User: The target is a DUF2528 family protein from Acinetobacter: MSIWWEIDIKTGIVDHDSISWINDNFEVTEDTVFDLSQDLLQINFKNQKIILDVGWYPDLDANGAFRTELIKDNDWENPIISVESKNIGSLKHDIGRAISDRIYE

The starting nanobody, numbered sequentially rather than by an antibody scheme, is: QVQLQESGGGLVQAGGSLRLSCAASGNTVSNRAMGWYRQAPGKEREFVAGINSLGYTSYADSVKGRFTISRDNAKNTVYLQMNSLKPEDTAVYYCAVARGPYSLSPRSFAYWGQGTQVTVSS

Predicted complex (target, then binder):
């Protein structure tokens, strides 16, 4: 089952999700940034030893960004994908593309 | 604010073992990802091992099979059991604690100890 209706997570198992409550109209502001943390989403694709990890960096900084990473073989120092986005639409695109590009059906 | 107290470093002969400990204290320290980095003279600091609140572990290739990271959540303490030590393991070992419980990304590690010296003689 996808996290949002338009994102197919394929074989992924969601280990943590504190971001799917956010709708497409969410804007990051000085007031809303308190809902964002470094640990927003973690999906494990065990058959490929890949973890999708999403956080907001810097913590509690409205001028920060979402960072979407794919981590292969627990090599957190060298993600195979690492991209930034500033809004929910771009974040959904980054997550969907990372999965589409690297995760098998 | 998080305070980190490292212990267990020292001098050991090649093939020997050491166990490093790092106790974390301060506001909101429970259930954070924790790890170890090291820095040899003239080299950049490098990742050694990490463990998150779900028990997922990560190891640098150079230490896999020889080092084991573990944690005691009741004491907010992370351990590094180092076996089969080699001279190239000689470094200052730094305890690191992340801002959150899950990610082991380098960007997540915000709090650092002062380091403990490990010296492995040949």
């Amino acid at each position: 089952m996808s996290i949002w209706w338009e994102i197919d997570i394929k074989t992924g198992i969601v280990d943590h999700d504190s971001i799917s409550w956010i709708n497409d109209n969410f804007e990051v502001t000085e007031d809303t940034v308190f809902d964002l943390s470094q640990d927003l989403l973690q999906i494990n694709f065990k058959n490929q030893k890949i973890i999708l990890d999403v956080g907001w960096y810097p913590d509690l900084d409205a001028n920060g960004a979402f960072r979407t990473e794919l981590i292969k073989d627990n090599d957190w120092e060298n993600p195979i994908i690492s991209v930034e986005s500033k809004n929910i639409g771009s974040l959904k695109h980054d997550i969907g593309r990372a999965i589409s590009d690297r995760i098998y059906e | 604010q998080v305070q980190l107290q490292e212990s267990g470093g020292g001098l050991v002969q090649a093939g020997g073992s050491l166990r490093l400990s790092c106790a974390a204290s301060g506001n909101t320290v429970s259930n954070r990802a924790m790890g170890w980095y090291r820095q040899a003279p003239g080299k950049e600091r490098e990742f050694v091992a990490g463990i998150n609140s779900l028990g997922y572990t990560s190891y640098a290739d150079s230490v896999k099979g020889r080092f084991t990271i573990s944690r005691d959540n009741a004491k907010n303490t992370v351990y590094l059991q180092m076996n089969s030590l080699k001279p190239e393991d000689t470094a200052v070992y730094y305890c690191a604690v992340a801002r959150g419980p899950y990610s082991l990304s380098p960007r997540s590690f915000a709090y650092w100890g002062q380091g403990t010296q490990v010296t492995v003689s040949s």

Reply: All structures and binding effects here are computational predictions, not experimental measurements.

User: The first trial is Thr57Lys+Pro106Tyr+Arg107Asp. The nanobody's Thr57 grazes target Asn74 and Pro106 rests on target Glu77, while Arg107 lies against target Tyr57 and Arg67 and forms a salt bridge with target Glu69. What happens?

Reply: It scores far below the parent sequence, meaning the best design so far, and no reliable binding pose emerges. Reversing the charge at 107 may create repulsion with target Glu69, though any of the three changes could be responsible.

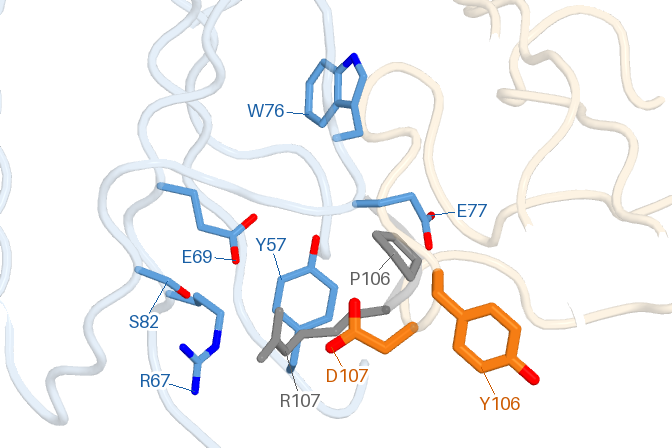
Arg107Asp+Pro106Tyr is overlaid on the parent's pose, with old side chains gray, new ones orange, and target residues including Arg67, Glu69 and Glu77 blue. The close-ups each come from a single predicted structure, whose polar contacts are dashed; the text follows the consensus of the predictions, so the two can differ.

User: What about Asn31Ser+Pro101Tyr? Asn31 in CDR1 has no lasting contact, and Pro101 in CDR3 sits against target Asp39.

Reply: This variant scores above the parent sequence and replaces it. Ser31 also lacks a lasting contact, while the backbone of Tyr101 hydrogen-bonds to target Asp39. Proline has no backbone NH, so replacing it plausibly supplies a donor, although Ser31 may contribute too.

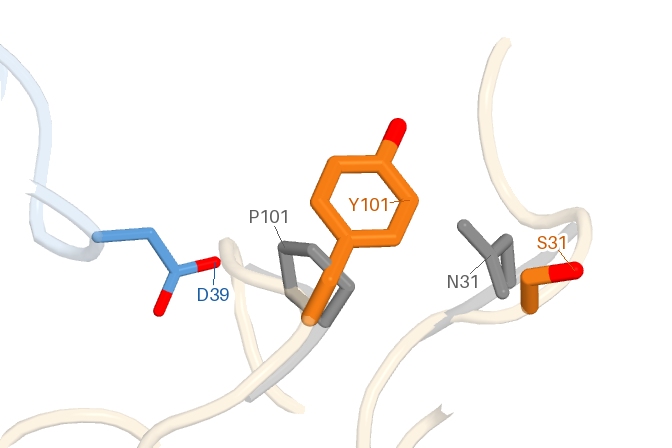
Asn31Ser+Pro101Tyr is shown with target Asp39.

User: In CDR3, Leu104 leans on target Trp76, and Arg107 on target Tyr57 and the like-charged Arg67. How does Leu104Phe+Arg107Tyr fare?

Reply: The pair scores far below the parent sequence, and the nanobody cannot be placed with confidence. Two rigid rings may fit poorly where more flexible side chains sat.

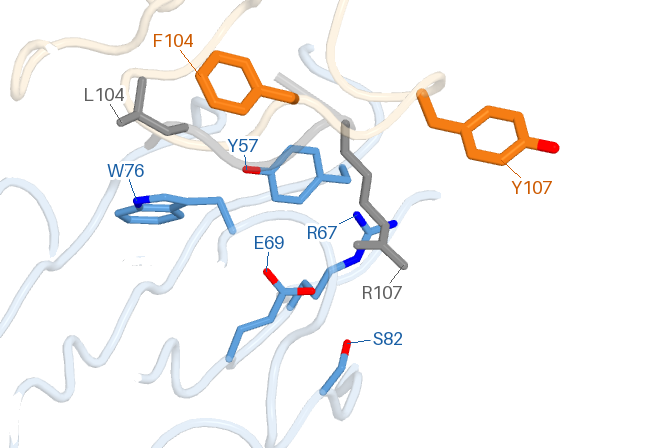
Leu104Phe+Arg107Tyr appears with target Tyr57, Arg67, Glu69 and Trp76.

User: And Leu54Ala+Ser58Tyr in CDR2? Leu54 touches target Asp15, and Ser58 hydrogen-bonds to the backbone of target Asn74.

Reply: That scores below the parent sequence. Ala54 makes no steady contact, and Tyr58 lies against target Asn74 without the hydrogen bond. Either loss could account for the drop.

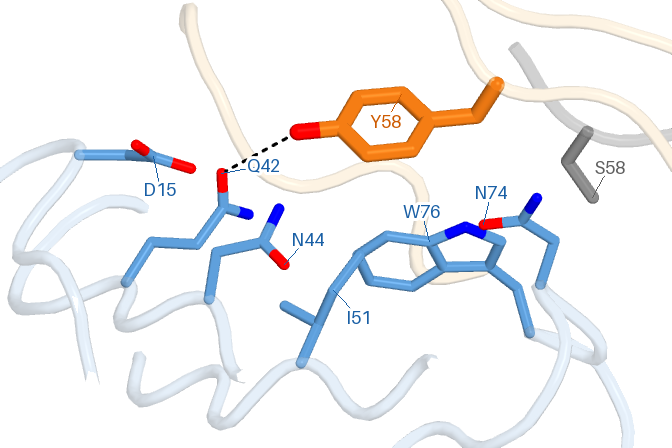
Ser58Tyr is shown with target residues including Asn74 and Trp76.

User: Arg99 contacts target Gln38 and Asp59. Tyr102 rests on target His16 and Asp39, with backbone hydrogen bonds to target Asp39 and Gln42. What does Arg99Tyr+Tyr102Thr do?

Reply: It scores below the parent sequence. Tyr99 retains only target Gln38. Thr102 keeps the backbone bonds and target His16, trading packing on target Asp39 for a hydrogen bond, and the backbone of binder Thr57 gains a bond to target Asn74. Losing a positive charge near target Asp59, or the ring at 102, may outweigh those additions.

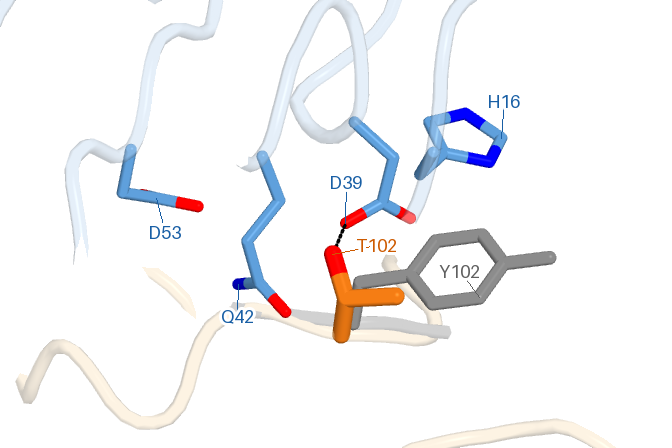
Tyr102Thr is drawn with target His16, Asp39, Gln42 and Asp53.

User: How about Tyr101Trp+Tyr102Gly? Both tyrosines bond to target Asp39 through their backbones, and Tyr102 also reaches target His16 and Gln42.

Reply: The result scores far below the parent sequence, with no dependable pose. Glycine removes a ring and may loosen the loop, while tryptophan may be too bulky beside it.

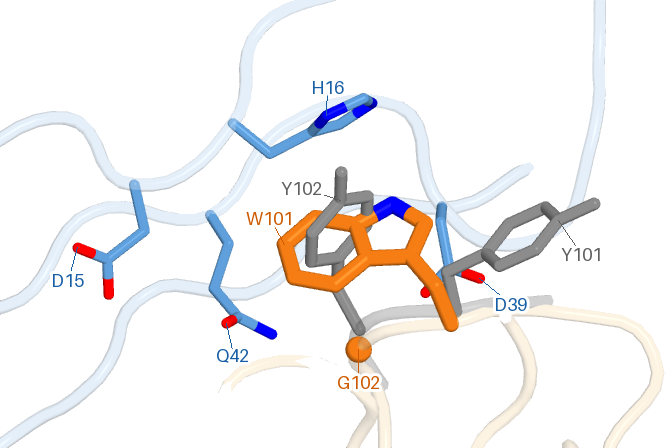
Tyr101Trp+Tyr102Gly appears with target Asp15, His16, Asp39 and Gln42.

User: Thr57 only brushes target Asn74, and Tyr101 has its backbone bond to target Asp39. What comes of Thr57Ile+Tyr101Phe?

Reply: It scores about level with the parent sequence, so neither change is kept. Ile57 brushes the same residue and Phe101 makes the same bond, which suggests that neither hydroxyl matters much here.

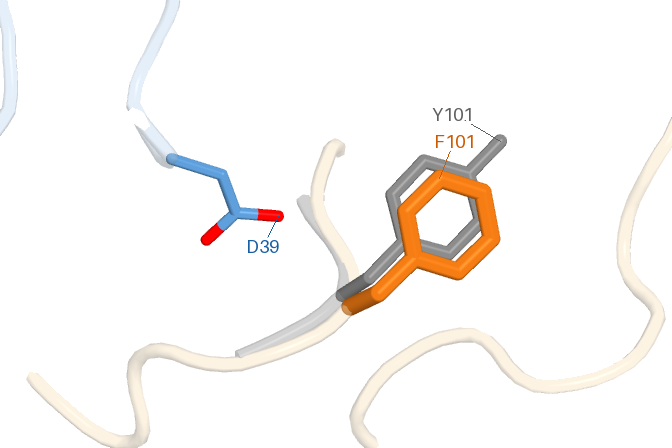
Tyr101Phe is shown with target Asp39.

User: What about Ser105Trp+Ser108Asp in CDR3? Ser105 lightly touches target Tyr57, Glu69 and Trp76, and Ser108 hydrogen-bonds to target Tyr57.

Reply: This trial scores far below the parent sequence and yields no trustworthy pose. Tryptophan may overfill the space around 105, and aspartate brings negative charge toward an already acidic surface.

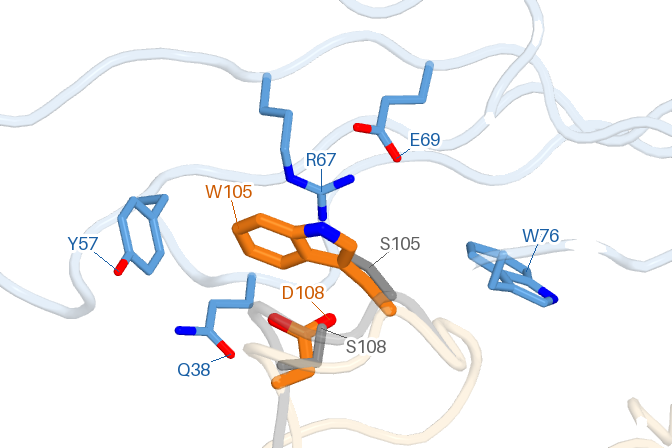
Ser105Trp+Ser108Asp is drawn with target Gln38, Tyr57, Glu69 and Trp76.

User: Gly100 skims target Gln38 and Asp39, and Ser108 still bonds to target Tyr57. How does Gly100Arg+Ser108Leu compare?

Reply: Together they score far below the parent sequence, leaving the pose uncertain. Arginine might complement the nearby acids, but both changes add bulk where the loop probably needs to lie close to the target.

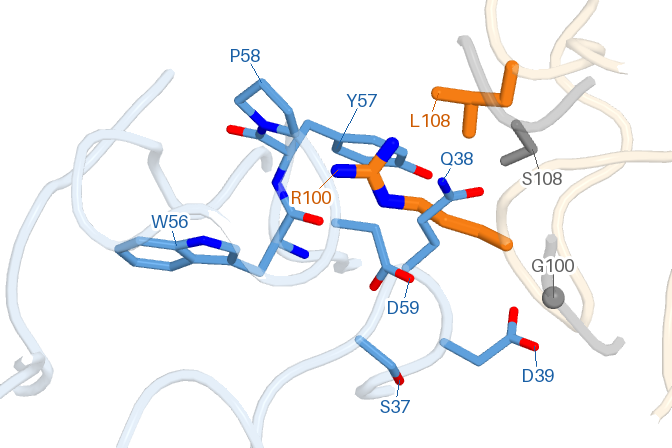
Gly100Arg+Ser108Leu is overlaid on the parent's pose with target Gln38, Asp39, Tyr57 and Asp59.

User: And Tyr101Glu+Tyr102Ala? Both backbones bond to target Asp39; Tyr102 also bonds to target Gln42 and rests on target His16 and Asp39.

Reply: It scores far below the parent sequence. Both bonds to target Asp39 survive and Ala102 still touches target His16, but its bond to target Gln42 and packing on target Asp39 disappear. Binder Leu54 also loses target Asp15, and binder Tyr56 loses a hydrogen bond to target Asn44. The missing ring at 102 may unsettle CDR2, or Glu101 may be repelled by the target's acids.

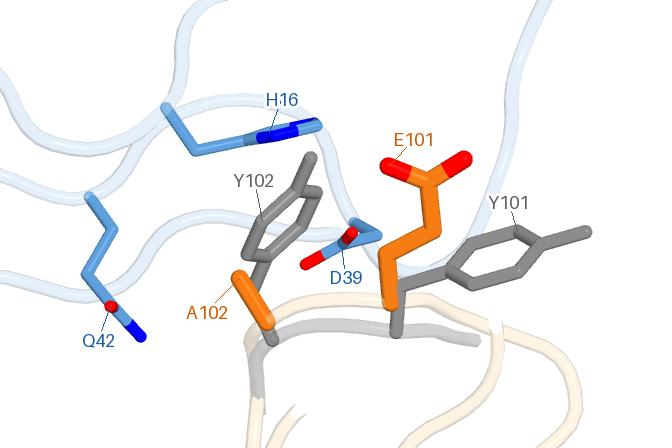
Tyr101Glu+Tyr102Ala appears with target His16, Asp39 and Gln42.

User: Thr28 in CDR1 has no stable contact, Leu54 touches target Asp15, and Ser108 bonds to target Tyr57. What happens with Thr28Asn+Leu54Tyr+Ser108Ala?

Reply: The combination scores above the parent sequence, and all three changes carry forward. Asn28 has no stable contact either. Tyr54 lies against target Asp15 and hydrogen-bonds to its backbone. Ala108 gives up the bond to target Tyr57, but its own backbone bonds to target Gln38. Binder Tyr102 shifts its packing from target His16 and Asp39 to target Asp15 and Gln42, also hydrogen-bonding to that Asp15. Fuller engagement of this aspartate may explain the gain, though no change is tested alone.

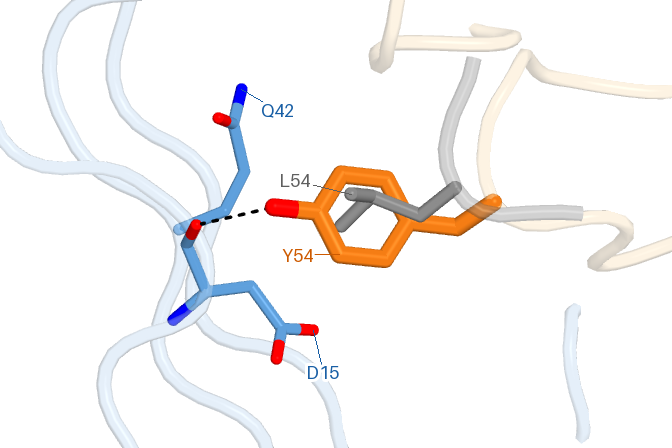
Leu54Tyr is shown with target Asp15 and Gln42.

User: Tyr101 now touches and hydrogen-bonds to target His16, keeping its backbone bond to target Asp39. Ser105 grazes target Tyr57, Glu69 and Trp76. What of Tyr101Leu+Ser105Phe?

Reply: That scores far below the parent sequence, without a credible pose. A ring at 105 may again cause crowding, although losing the ring at 101 could also hurt.

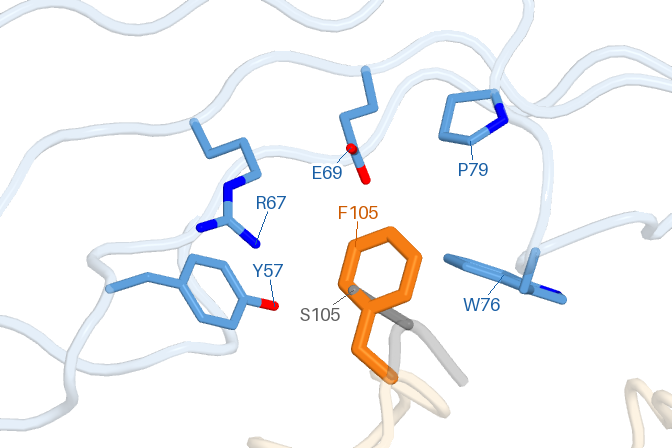
Ser105Phe is drawn with target Tyr57, Arg67, Glu69 and Trp76.

User: How does Tyr56Asn+Tyr101Phe do? Tyr56 in CDR2 hydrogen-bonds to target Asp15 and Asn44, and Tyr101 to target His16 and Asp39.

Reply: It scores above the parent sequence and takes its place. Asn56 loses both bonds and merely brushes target Ile51. Phe101 rests on target His16 and Asp39, keeping only the backbone bond to the latter, and binder Ser103 loses a hydrogen bond to target Asp53. These contacts do not readily explain the gain. Tyr101Phe was part of a neutral pair earlier, so Asn56 or the altered surroundings may matter.

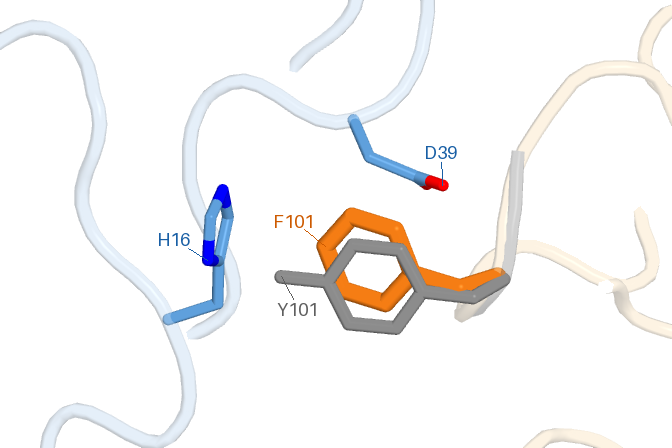
Tyr101Phe appears with target His16 and Asp39.

User: Gly100 lightly contacts target Gln38 and Asp39, and the backbone of Ala108 bonds to target Gln38. What about Gly100Asn+Ala108Leu?

Reply: This pair scores far below the parent sequence, and its placement is unresolved. Leucine may be too large at 108, or the loop may need a backbone shape at 100 that glycine adopts most easily.

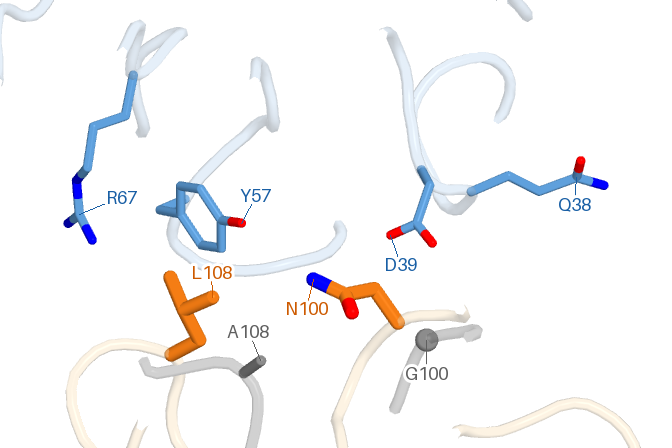
Gly100Asn+Ala108Leu is shown with target Gln38, Asp39, Tyr57 and Arg67.

User: And Gly100Tyr+Ser103Lys? Gly100 skims the same two residues, while Ser103 touches target Trp76 and bonds through its backbone to target Asp39.

Reply: The variant scores far below the parent sequence. No reliable pose is found, perhaps because larger side chains push this stretch of backbone away from target Asp39 despite lysine's complementary charge.

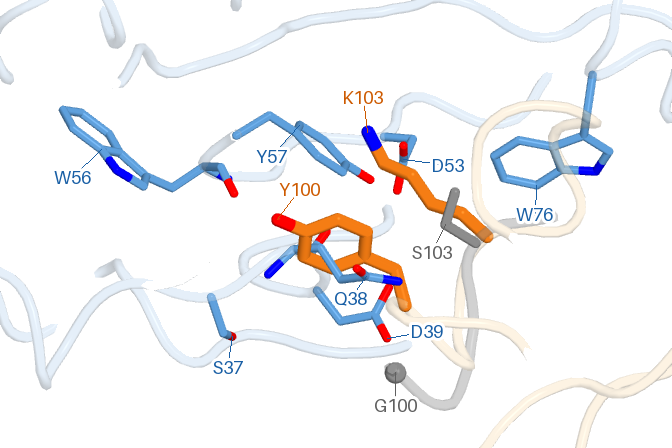
Gly100Tyr+Ser103Lys is overlaid on the parent's pose with target Gln38, Asp39, Asp53 and Trp76.

User: Ser105 just reaches target Glu69 and Trp76, and Pro106 sits against target Glu77. How does Ser105Gln+Pro106Ala turn out?

Reply: It scores far below the parent sequence, with too uncertain a pose to assign contacts. Glutamine may crowd position 105, and removing proline may relax a bend that holds CDR3 in shape.

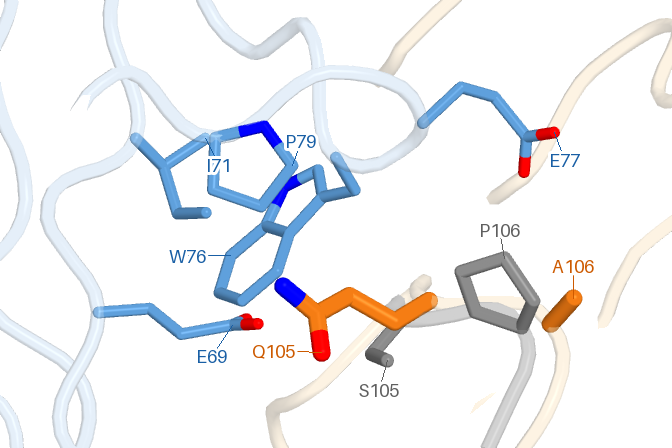
Ser105Gln+Pro106Ala is overlaid on the parent's pose with target Glu69, Trp76 and Glu77.

User: Thr57 grazes target Asn74, Ser58 touches that residue and bonds to its backbone, and Ala98 in CDR3 brushes target Gln38. What does Thr57Leu+Ser58Trp+Ala98Leu give?

Reply: The three together score far below the parent sequence and give no convincing pose. As with tyrosine earlier, a ring at 58 may sacrifice serine's hydrogen bond, though either leucine could share the blame.

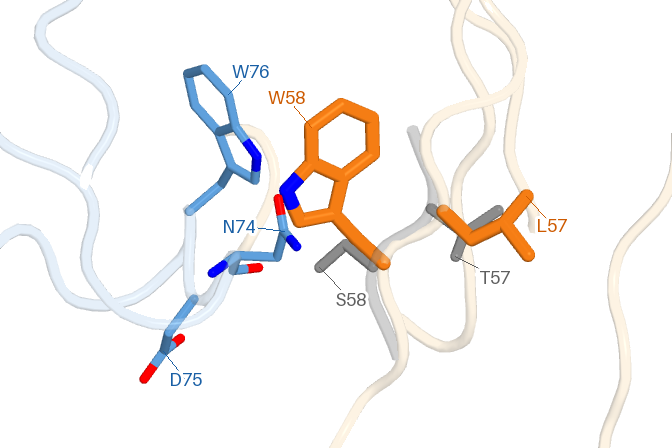
Thr57Leu+Ser58Trp is overlaid on the parent's pose with target Asn74, Asp75 and Trp76.

User: Which design is best overall?

Reply: It combines Thr28Asn+Asn31Ser+Leu54Tyr+Tyr56Asn+Pro101Phe+Ser108Ala, scores far above the starting nanobody and has a confidently predicted interface. Its sequence is: QVQLQESGGGLVQAGGSLRLSCAASGNNVSSRAMGWYRQAPGKEREFVAGINSYGNTSYADSVKGRFTISRDNAKNTVYLQMNSLKPEDTAVYYCAVARGFYSLSPRAFAYWGQGTQVTVSS

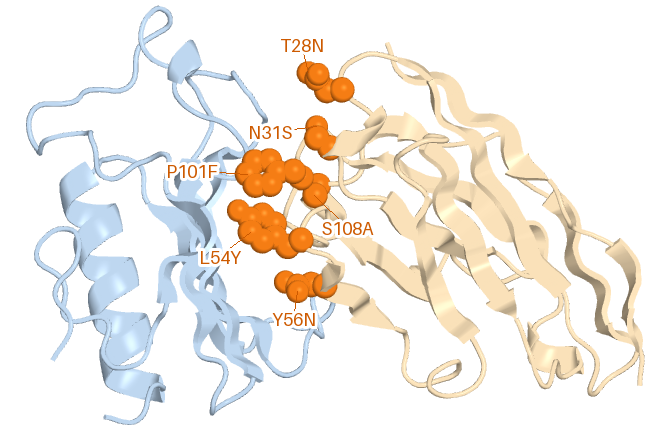
The whole complex shows the target in pale blue and the binder in pale orange, with side chains that differ from the start as orange spheres.

User: What does this target want from a binder?

Reply: The predictions favor a close-fitting CDR3 whose backbone at 101 to 103 hydrogen-bonds to target Asp39. Aromatic side chains suit 101 and 102, with Phe101 on target His16 and Tyr102 reaching target Asp15, Gln42, Ile51 and Trp76. Leu104 adds hydrophobic contact with target Trp76, while Pro106 and framework Phe47 meet target Glu77. The favored design keeps two arginines beside acids, Arg99 by target Asp59 and Arg107 paired with target Glu69. In CDR2, it uses Tyr54 and Ser58 to bond to the target backbone at Asp15 and Asn74.

The predictions also favor small residues at binder positions 100, 103, 105 and 108. They argue against bulk there or at 58, removing the ring at 102, and adding acids to CDR3. Because the changes come in groups, each single-position preference remains an inference.